Engineer: The target is the kinase binding protein CGI-121 from Geoglobus: MRVYQGRVKVENVREFLSKLPDGCVLVNADYVVDLDSVRFAAEKALKMWEAGKRVAKTLSMEILLHVAATRQINQALELGLREGENRVVVVDVSGCRASLEGLGFREEDVLELDEEKVRRVCEFYDIGDEELEIAGVEKLGLLVRERMALFAISK

The starting design is a 65-residue minibinder: MDEEEEEIDEEFIEVLKEVFPLYEKLRRARSRKKGKGGSPSDPRLLTRYEEVEMFIEALKAALDD

Structure prediction before any mutation:
Amino acid sequence: MRVYQGRVKVENVREFLSKLPDGCVLVNADYVVDLDSVRFAAEKALKMWEAGKRVAKTLSMEILLHVAATRQINQALELGLREGENRVVVVDVSGCRASLEGLGFREEDVLELDEEKVRRVCEFYDIGDEELEIAGVEKLGLLVRERMALFAISK
Amino acid sequence: MDEEEEEIDEEFIEVLKEVFPLYEKLRRARSRKKGKGGSPSDPRLLTRYEEVEMFIEALKAALDD
């Protein structure tokens, strides 16, 4: 499994995704603090998927649910592709890079952290202001991974 | 053996262990600020702390098996 980042322009999300194999997931980078957090969640998702402990019907959706740390598909889809220009983190389980590049994907650094993104991430992952104040912004990724870990072990 | 590998991951346990002291600091800071009674001012954060502690203890018990 590989995790990388970049840009891709998407004219139609359903059509675009239909050209990718299961286990090729593009996560909206506007909600991603770092690659390690996505890798952390995706590796657990793959392990649980292969052990038959599945929440979703496809591996791609299982990965997205784990990255979003939620069982609610509609919430997880907020981290999905949108029509237009997308900054993404790619979870590539079975080798989709050539397909993505054929679809216009370009590898690029897209994980800049600014105040708006910090607020967006905290709102999405339900990280409170006091929690962030105690931990510090430099530990935002740890707080996100904690949500992912608790989701993964919840029964 | 099948059940153990599916739920127990040292990386996930280490993340939970690392975050627990941060919640403990938050709990103590709120108790001190609100007075000697130690009442939490945000019930959501207290529930969060208790939830994390419970999962850490459950994971530790499972790992010892």

What is the site like?

Analyst: It is mostly helical. One stretch of the target runs from Phe40 to Lys53, and another from Asp126 to Ile153, both mixing hydrophobic and charged side chains. The starting binder, our running best for now, has no reliable placement on the target, so its residues have no known partners. All structures and binding outcomes here are computed, not measured.

Engineer: Take Ile8Ala+Tyr23Phe, both in the binder's first helix. Is this mutant predicted to bind worse than the running best?

Analyst: Yes, it is predicted to bind worse. Trimming one side chain and removing another's hydroxyl leaves the binder unplaced, so contacts offer no explanation.

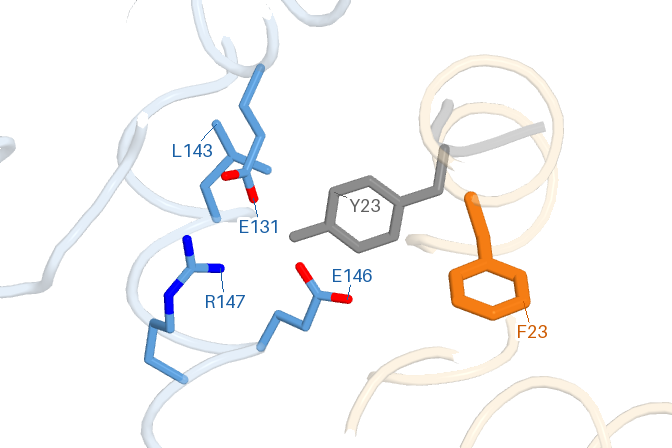
Tyr23Phe near the target's Leu143 and Glu146, with the old side chain gray, the new one orange and target residues blue. Here and below, any dashes link polar atoms that lie close in one sampled model; only those that persist from model to model count as bonds in the text.

Engineer: Claim: Glu11Leu+Val19Asn in the first helix, with Arg44Gln in the second, makes a better binder. Agree or disagree?

Analyst: Disagree; predicted binding is worse. Two charges go and a hydrophobic position turns polar, but no trustworthy pose emerges.

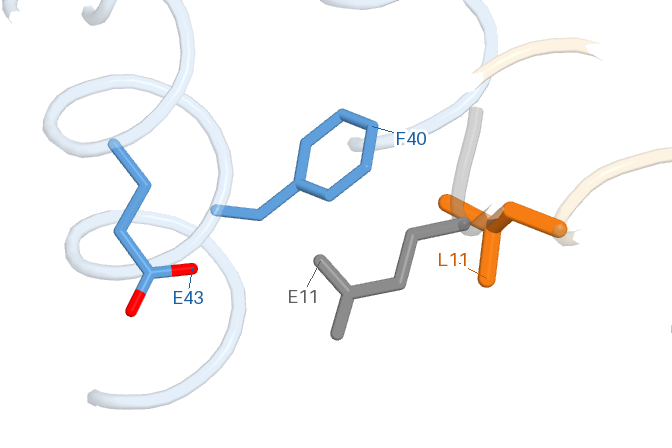
Glu11Leu with the target's Phe40 and Glu43.

Engineer: Suppose Asp9Glu+Val15Met+Tyr23Val were present, all in the first helix. Would the binder become poorer?

Analyst: Yes, poorer in the prediction. A longer acid, a flexible methionine and the loss of a ring still leave its position uncertain.

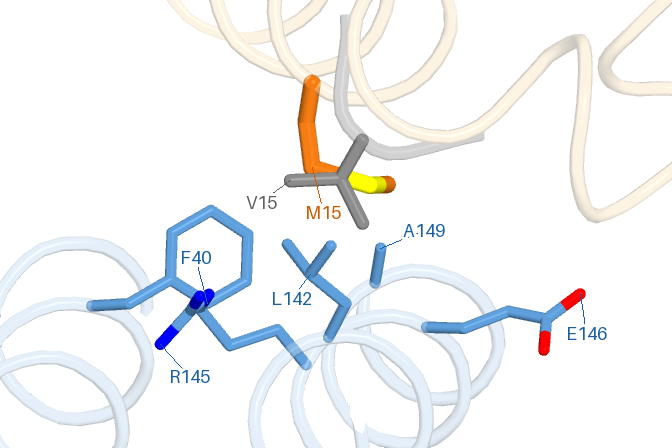
Val15Met with the target's Phe40, Arg145 and Ala149.

Engineer: Would Phe12Tyr+Val15Leu+Arg48Tyr, which reaches into both helices, be a step backward?

Analyst: Yes, computed binding worsens. Without a dependable pose, I cannot single out a cause.

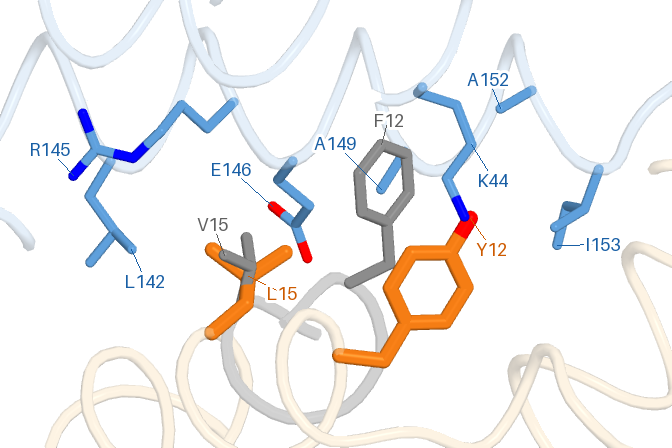
Val15Leu and Phe12Tyr with the target's Lys44, Arg145, Ala149 and Ile153.

Engineer: Is the binder worse after Glu7Pro+Phe12Met+Glu18Arg, along the first helix?

Analyst: Yes, it is expected to bind worse, and it remains unplaced. Proline lacks the backbone hydrogen-bond donor a helix uses, which may contribute.

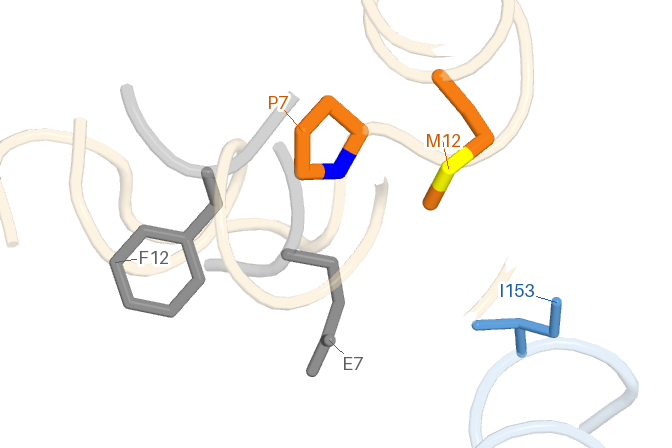
Phe12Met and Glu7Pro with the target's Ile153, the old binder laid onto the new pose.

Engineer: Claim: Val19Thr+Arg30Ala+Arg48Tyr, removing an arginine from each helix, beats the running best. Agree?

Analyst: Disagree; the model has it binding worse. Again there is no settled interface to interpret.

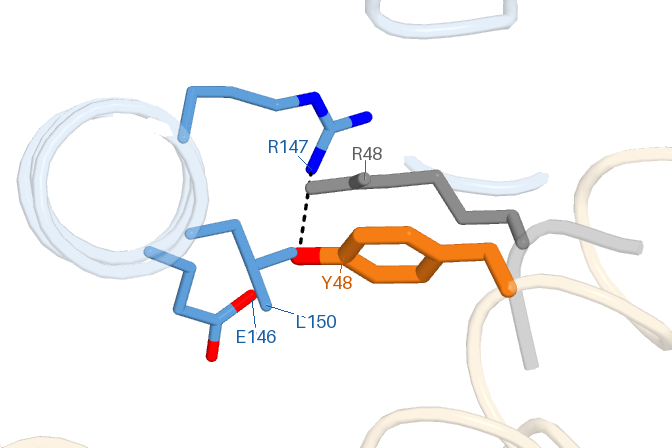
Arg48Tyr with the target's Glu146, Arg147 and Leu150.

Engineer: Suppose we had Glu6Gln+Leu16Glu in the first helix and Arg48Tyr in the second. A poorer binder?

Analyst: Yes, a poorer one is predicted, with no credible pose. Every mutant carrying Arg48Tyr has lost, though always alongside other edits. The starting design remains the running best.

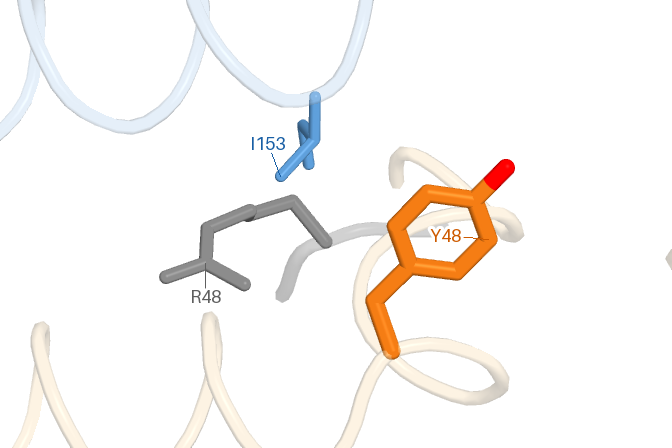
Arg48Tyr with the target's Ile153, the old binder laid onto the new pose.

Engineer: Would Ile8Ala+Phe12Ile+Tyr23Phe, all in the first helix, be a step backward?

Analyst: No, a predicted step forward, and all three edits are carried on. The binder now has a defined pose. Its Ile12 nestles among the target's Phe40, Lys44, Ala149 and Ile153, its Phe23 lies against Glu146, and its Ala8 has no consistent partner. Ile8Ala+Tyr23Phe lost on its own, so Phe12Ile makes the difference in this background. A compact, branched hydrophobe probably fits that patch better than a ring.

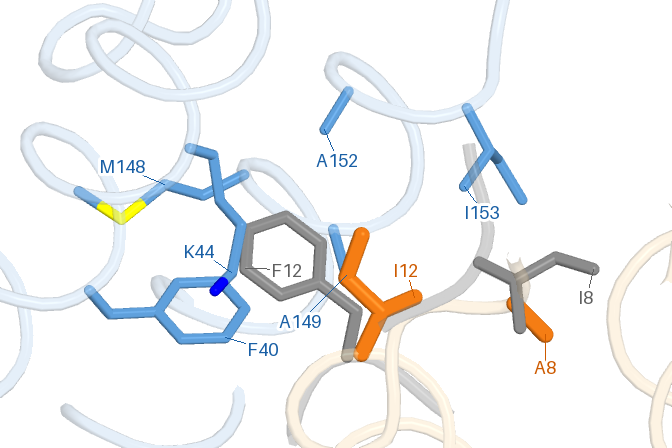
Phe12Ile and Ile8Ala with the target's Phe40, Lys44, Ala149 and Ile153.

Engineer: Next is Glu11Trp+Leu22Trp+Phe23Val. The binder's Glu11 touches the target's Phe40 and forms a salt bridge with Lys44, near the like-charged Glu43. Its Leu22 rests on Ala135, and its Phe23 on Glu146. Is this worse than the running best?

Analyst: Yes, predicted binding is far worse, and the pose is lost. Two bulky rings may crowd the interface while valine leaves a gap, and the salt bridge cannot survive.

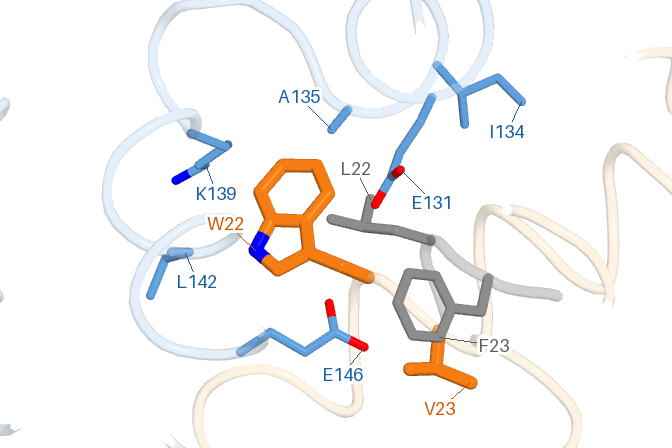
Leu22Trp and Phe23Val with the target's Ile134, Ala135 and Glu146.

Engineer: Consider Asp9Tyr+Phe20Ala+Phe55Gly. The binder's Asp9 pairs with the target's Lys44 and Lys47, while neither phenylalanine, one in each helix, keeps a target contact. Claim: this mutant binds better. Agree?

Analyst: Agree, it is predicted to bind far better and becomes the running best. Tyr9 lies on the target's Met48 and hydrogen-bonds to Lys53. Ala20 stays off the target, and Gly55 just grazes Ile153. The binder's Glu4 and Glu7 now reach Lys47 and its Glu5 reaches Lys53, though Glu11 and Ile12 leave Phe40, and Val15 leaves Glu146. Tyrosine may add hydrophobic contact while other acids serve the lysines, but removing the phenylalanines could also reseat the helices.

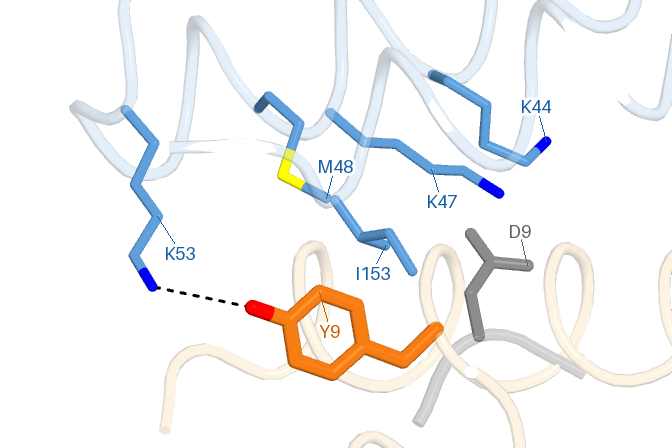
Asp9Tyr with the target's Lys44, Lys47, Met48 and Lys53.

Engineer: Suppose Ala8Tyr+Val19Ala were present. The binder's Ala8 sits against the target's Lys47, and its Val19 against Leu142 and Glu146. Would it become a poorer binder?

Analyst: Yes, a far poorer one by prediction. Tyr8 reaches the target's Lys44, Lys47 and Met48 and hydrogen-bonds to the backbone of Ala152, and Ala19 keeps valine's partners. But the binder's Tyr9 moves from Met48 to Ile153, and its Glu4 and Glu5 lose their lysines. The new ring seems to displace its neighbors, and alanine may fill less space at position 19.

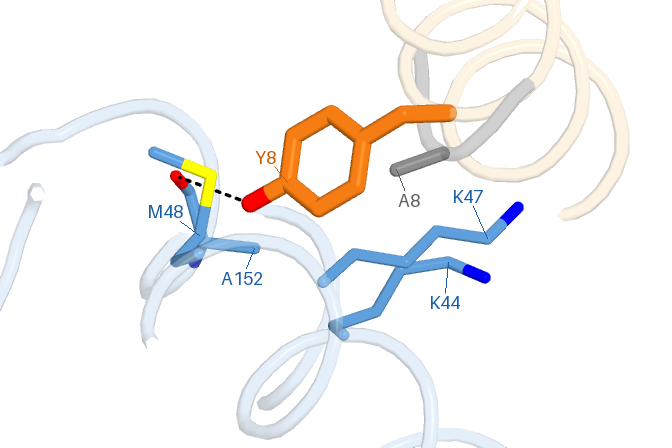
Ala8Tyr with the target's Lys44, Lys47, Met48 and Ala152.

Engineer: Would Glu4Leu+Val15Trp+Leu22Lys be a step backward? These binder residues currently meet the target's Lys47, its Phe40 and Arg145, and its Ala135, respectively.

Analyst: Yes, modelled binding worsens greatly, and no reliable pose remains. Tryptophan may be too large for valine's space, and lysine brings a charge to a hydrophobic contact.

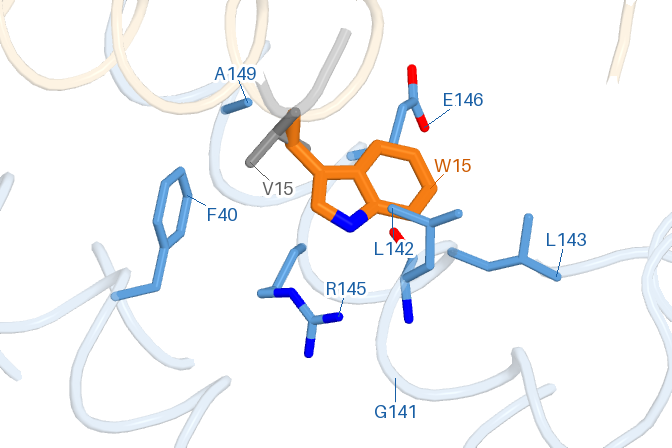
Val15Trp with the target's Phe40, Arg145 and Ala149, the mutant laid onto the earlier design's pose.

Engineer: What about Glu5Leu+Arg44Lys? The binder's Glu5 leans on the target's Lys53 and forms a salt bridge with it, while its Arg44 has no lasting partner. Is the result a worse binder?

Analyst: No, it is predicted to bind better, and both edits stay. Leu5 covers the target's Met48, Ala51 and Lys53, and the binder's Ala8 picks up the target's Lys44. The binder's own Lys44 remains unengaged. Hydrophobic packing plausibly outweighs an exposed salt bridge here, though Glu5Leu is not tested alone.

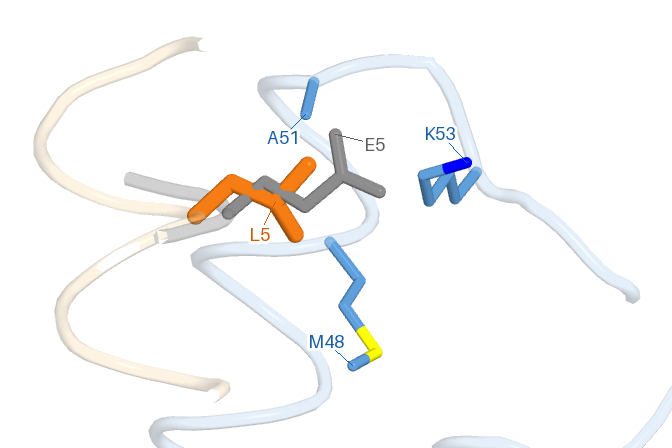
Glu5Leu with the target's Met48, Ala51 and Lys53.

Engineer: Now Ala8Met+Arg30Ile+Val52Thr. The binder's Ala8 touches the target's Lys44 and Lys47, its Arg30 pairs with Glu130, and its Val52, in the second helix, rests on Glu146. Claim: this beats the running best. Agree?

Analyst: Disagree; it is computed to bind far worse. Met8 adds contact with the target's Met48, which the binder's Tyr9 again abandons for Ile153. Ile30 holds no partner, and Thr52 hydrogen-bonds to Glu146. The binder's Arg48 swaps Asp126 for Glu146. As with tyrosine, a larger residue at position 8 may compete with Tyr9, although the other changes could matter too.

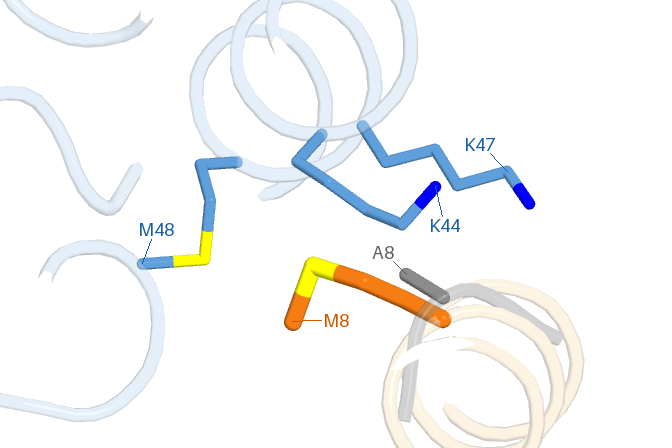
Ala8Met with the target's Lys44, Lys47 and Met48.

Engineer: Suppose Val15Tyr+Lys44Arg+Val52Tyr were present. The binder's Val15 contacts the target's Phe40 and Arg145, its Val52 contacts Glu146, and its Lys44 is free. A poorer binder?

Analyst: Yes, far poorer in the model, with no dependable placement. Arg44 was tolerated earlier, so I suspect the tyrosines are too bulky for the spaces the valines occupy.

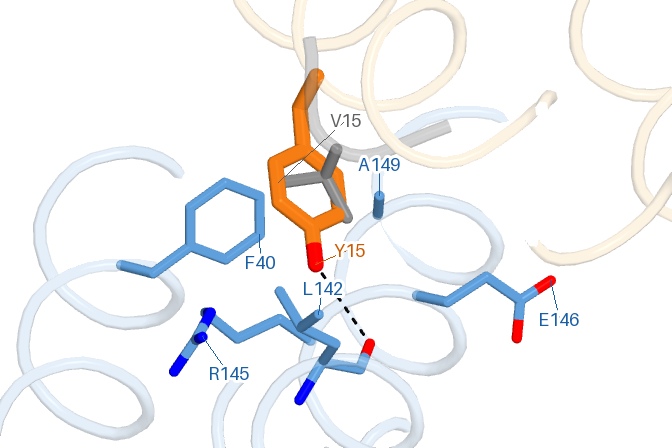
Val15Tyr with the target's Phe40, Arg145 and Ala149.

Engineer: Take Glu7Asn+Leu16Ala+Arg48Gln. The binder's Glu7 pairs with the target's Lys47, and its Leu16 sits on Ala149 and Leu150. Its Arg48 forms salt bridges with Asp126 and Glu131, hydrogen-bonds to the Asp126 backbone and lies against the like-charged Arg147. A step backward?

Analyst: Yes, predicted binding falls sharply and the pose dissolves. Neutral amides cannot make those salt bridges, and alanine offers less hydrophobic surface. Any of these losses might be responsible.

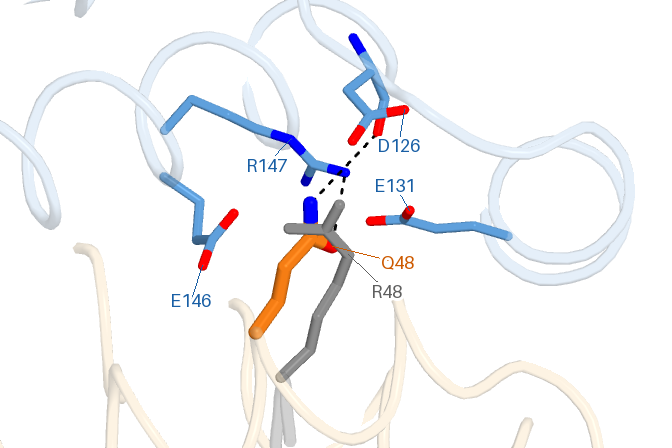
Arg48Gln with the target's Asp126, Glu131 and Arg147.

Engineer: Is the binder worse after Asp2Tyr+Glu11Arg+Leu59Gln? Its Asp2, in the opening loop, has no regular partner. Its Glu11 pairs with the target's Lys44 and Lys47, near Glu43, and its Leu59, in the second helix, touches Ile153.

Analyst: Yes, it is expected to bind far worse. Arg11 touches the target's Phe40 and pairs with Glu43, but sits near the positive Lys47. Gln59 lets go of Ile153, and Tyr2 finds no partner. The binder's Tyr9 also loses Met48, and its Arg48 loses the backbone hydrogen bond. The lysines probably favor an acid at position 11, and Ile153 a nonpolar neighbor.

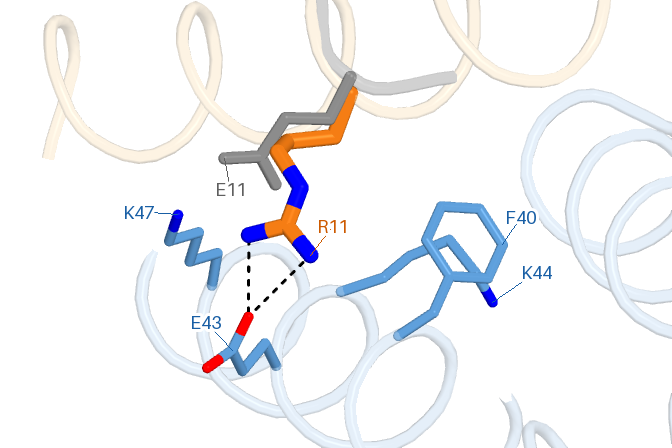
Glu11Arg with the target's Phe40, Glu43, Lys44 and Lys47.

Engineer: Consider Glu4Asp+Glu18Trp. The binder's Glu4 only brushes the target's Lys47, and its Glu18 lies on Leu142. Claim: this mutant binds better. Agree?

Analyst: Disagree; the prediction is far worse. Asp4 packs against the target's Lys47 but approaches the negative Glu50, and Trp18 covers Leu142 and Leu143. Despite some gains elsewhere, the binder's Val19 loses Leu142, its Tyr9 loses Met48 and its Phe23 loses Glu131. The ring may take its neighbor's place and shift the helix, with charge repulsion possibly adding to the cost.

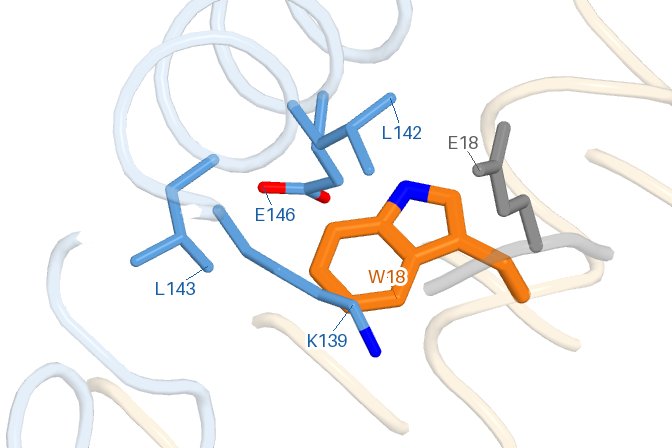
Glu18Trp with the target's Leu142, Leu143 and Glu146.

Engineer: Suppose Lys17Gln+Arg30Met+Lys36Ser were present, all in the first helix. The binder's Arg30 forms a salt bridge with the target's Glu130, while neither lysine holds a contact. Would it become a poorer binder?

Analyst: No, a better one is predicted, and these edits are kept. Met30 packs against the target's Glu130, while Gln17 and Ser36 stay clear. The binder's loop residue Ser41 now hydrogen-bonds to Glu130 through both backbone and side chain. Against that, its Asp42 nears the like-charged Asp126, and its Ala8, Phe23 and Arg48 each shed some packing. Methionine may let the loop approach while keeping a contact that isoleucine lacked, but the edits cannot be separated.

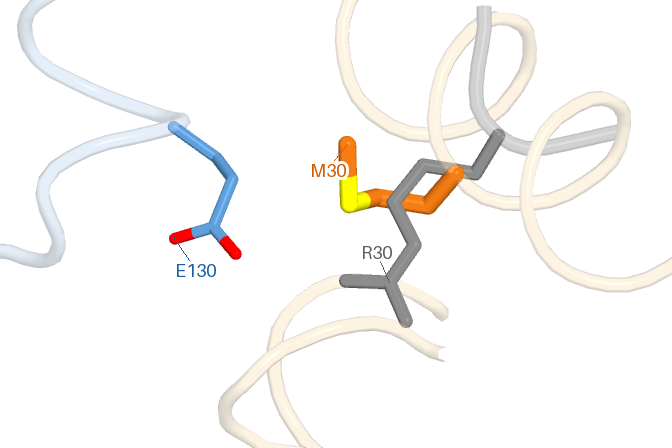
Arg30Met with the target's Glu130.

Engineer: Which design is best overall?

Analyst: That last mutant, which has a confidently modelled interface and is predicted to bind far better than the start. It carries Glu5Leu+Ile8Ala+Asp9Tyr+Phe12Ile+Lys17Gln+Phe20Ala+Tyr23Phe+Arg30Met+Lys36Ser+Arg44Lys+Phe55Gly.

Its sequence is: MDEELEEAYEEIIEVLQEVAPLFEKLRRAMSRKKGSGGSPSDPKLLTRYEEVEMGIEALKAALDD

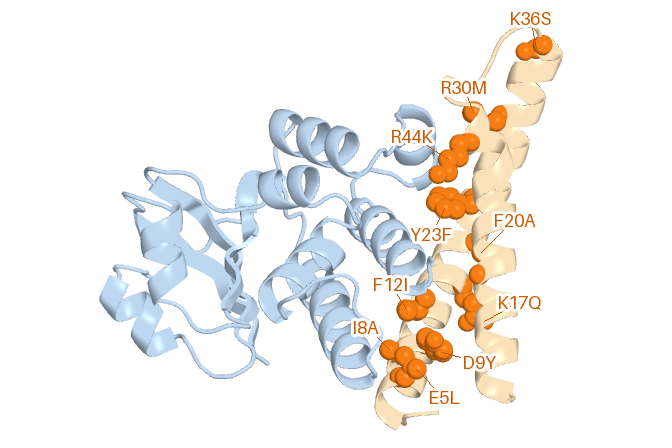
The final complex, with the target pale blue, the binder pale orange and side chains that differ from the start as orange spheres.

Engineer: So what does this target want from a binder?

Analyst: The predictions favor a long helix with modestly sized hydrophobes along its face. The best-supported choice is the binder's Ile12, against the target's Lys44, Ala149 and Ile153. The binder's Val15, Leu16, Val19, Leu22 and Phe23 continue that surface, helped by Val52 and Leu59 from the second helix. Leu5 and Tyr9 cover the target's Met48, with a small Ala8 beside them. Every mutant in which Tyr9 visibly leaves Met48 has far worse predicted binding.

For polar contacts, they favor acids at binder positions 7 and 11 facing the target's Lys47 and Lys44, and arginine at 48 facing Asp126 and Glu131. The target's Glu130 is met by the binder's Met30, Lys33 and Ser41.

They disfavor bulk at binder position 8, large rings at 15, 18, 22 and 52, reversing the charge at 11 and neutralizing it at 48. Since these edits come in groups, each warning is an inference. A side chain that gains contacts can still be a poor trade if its neighbors lose theirs.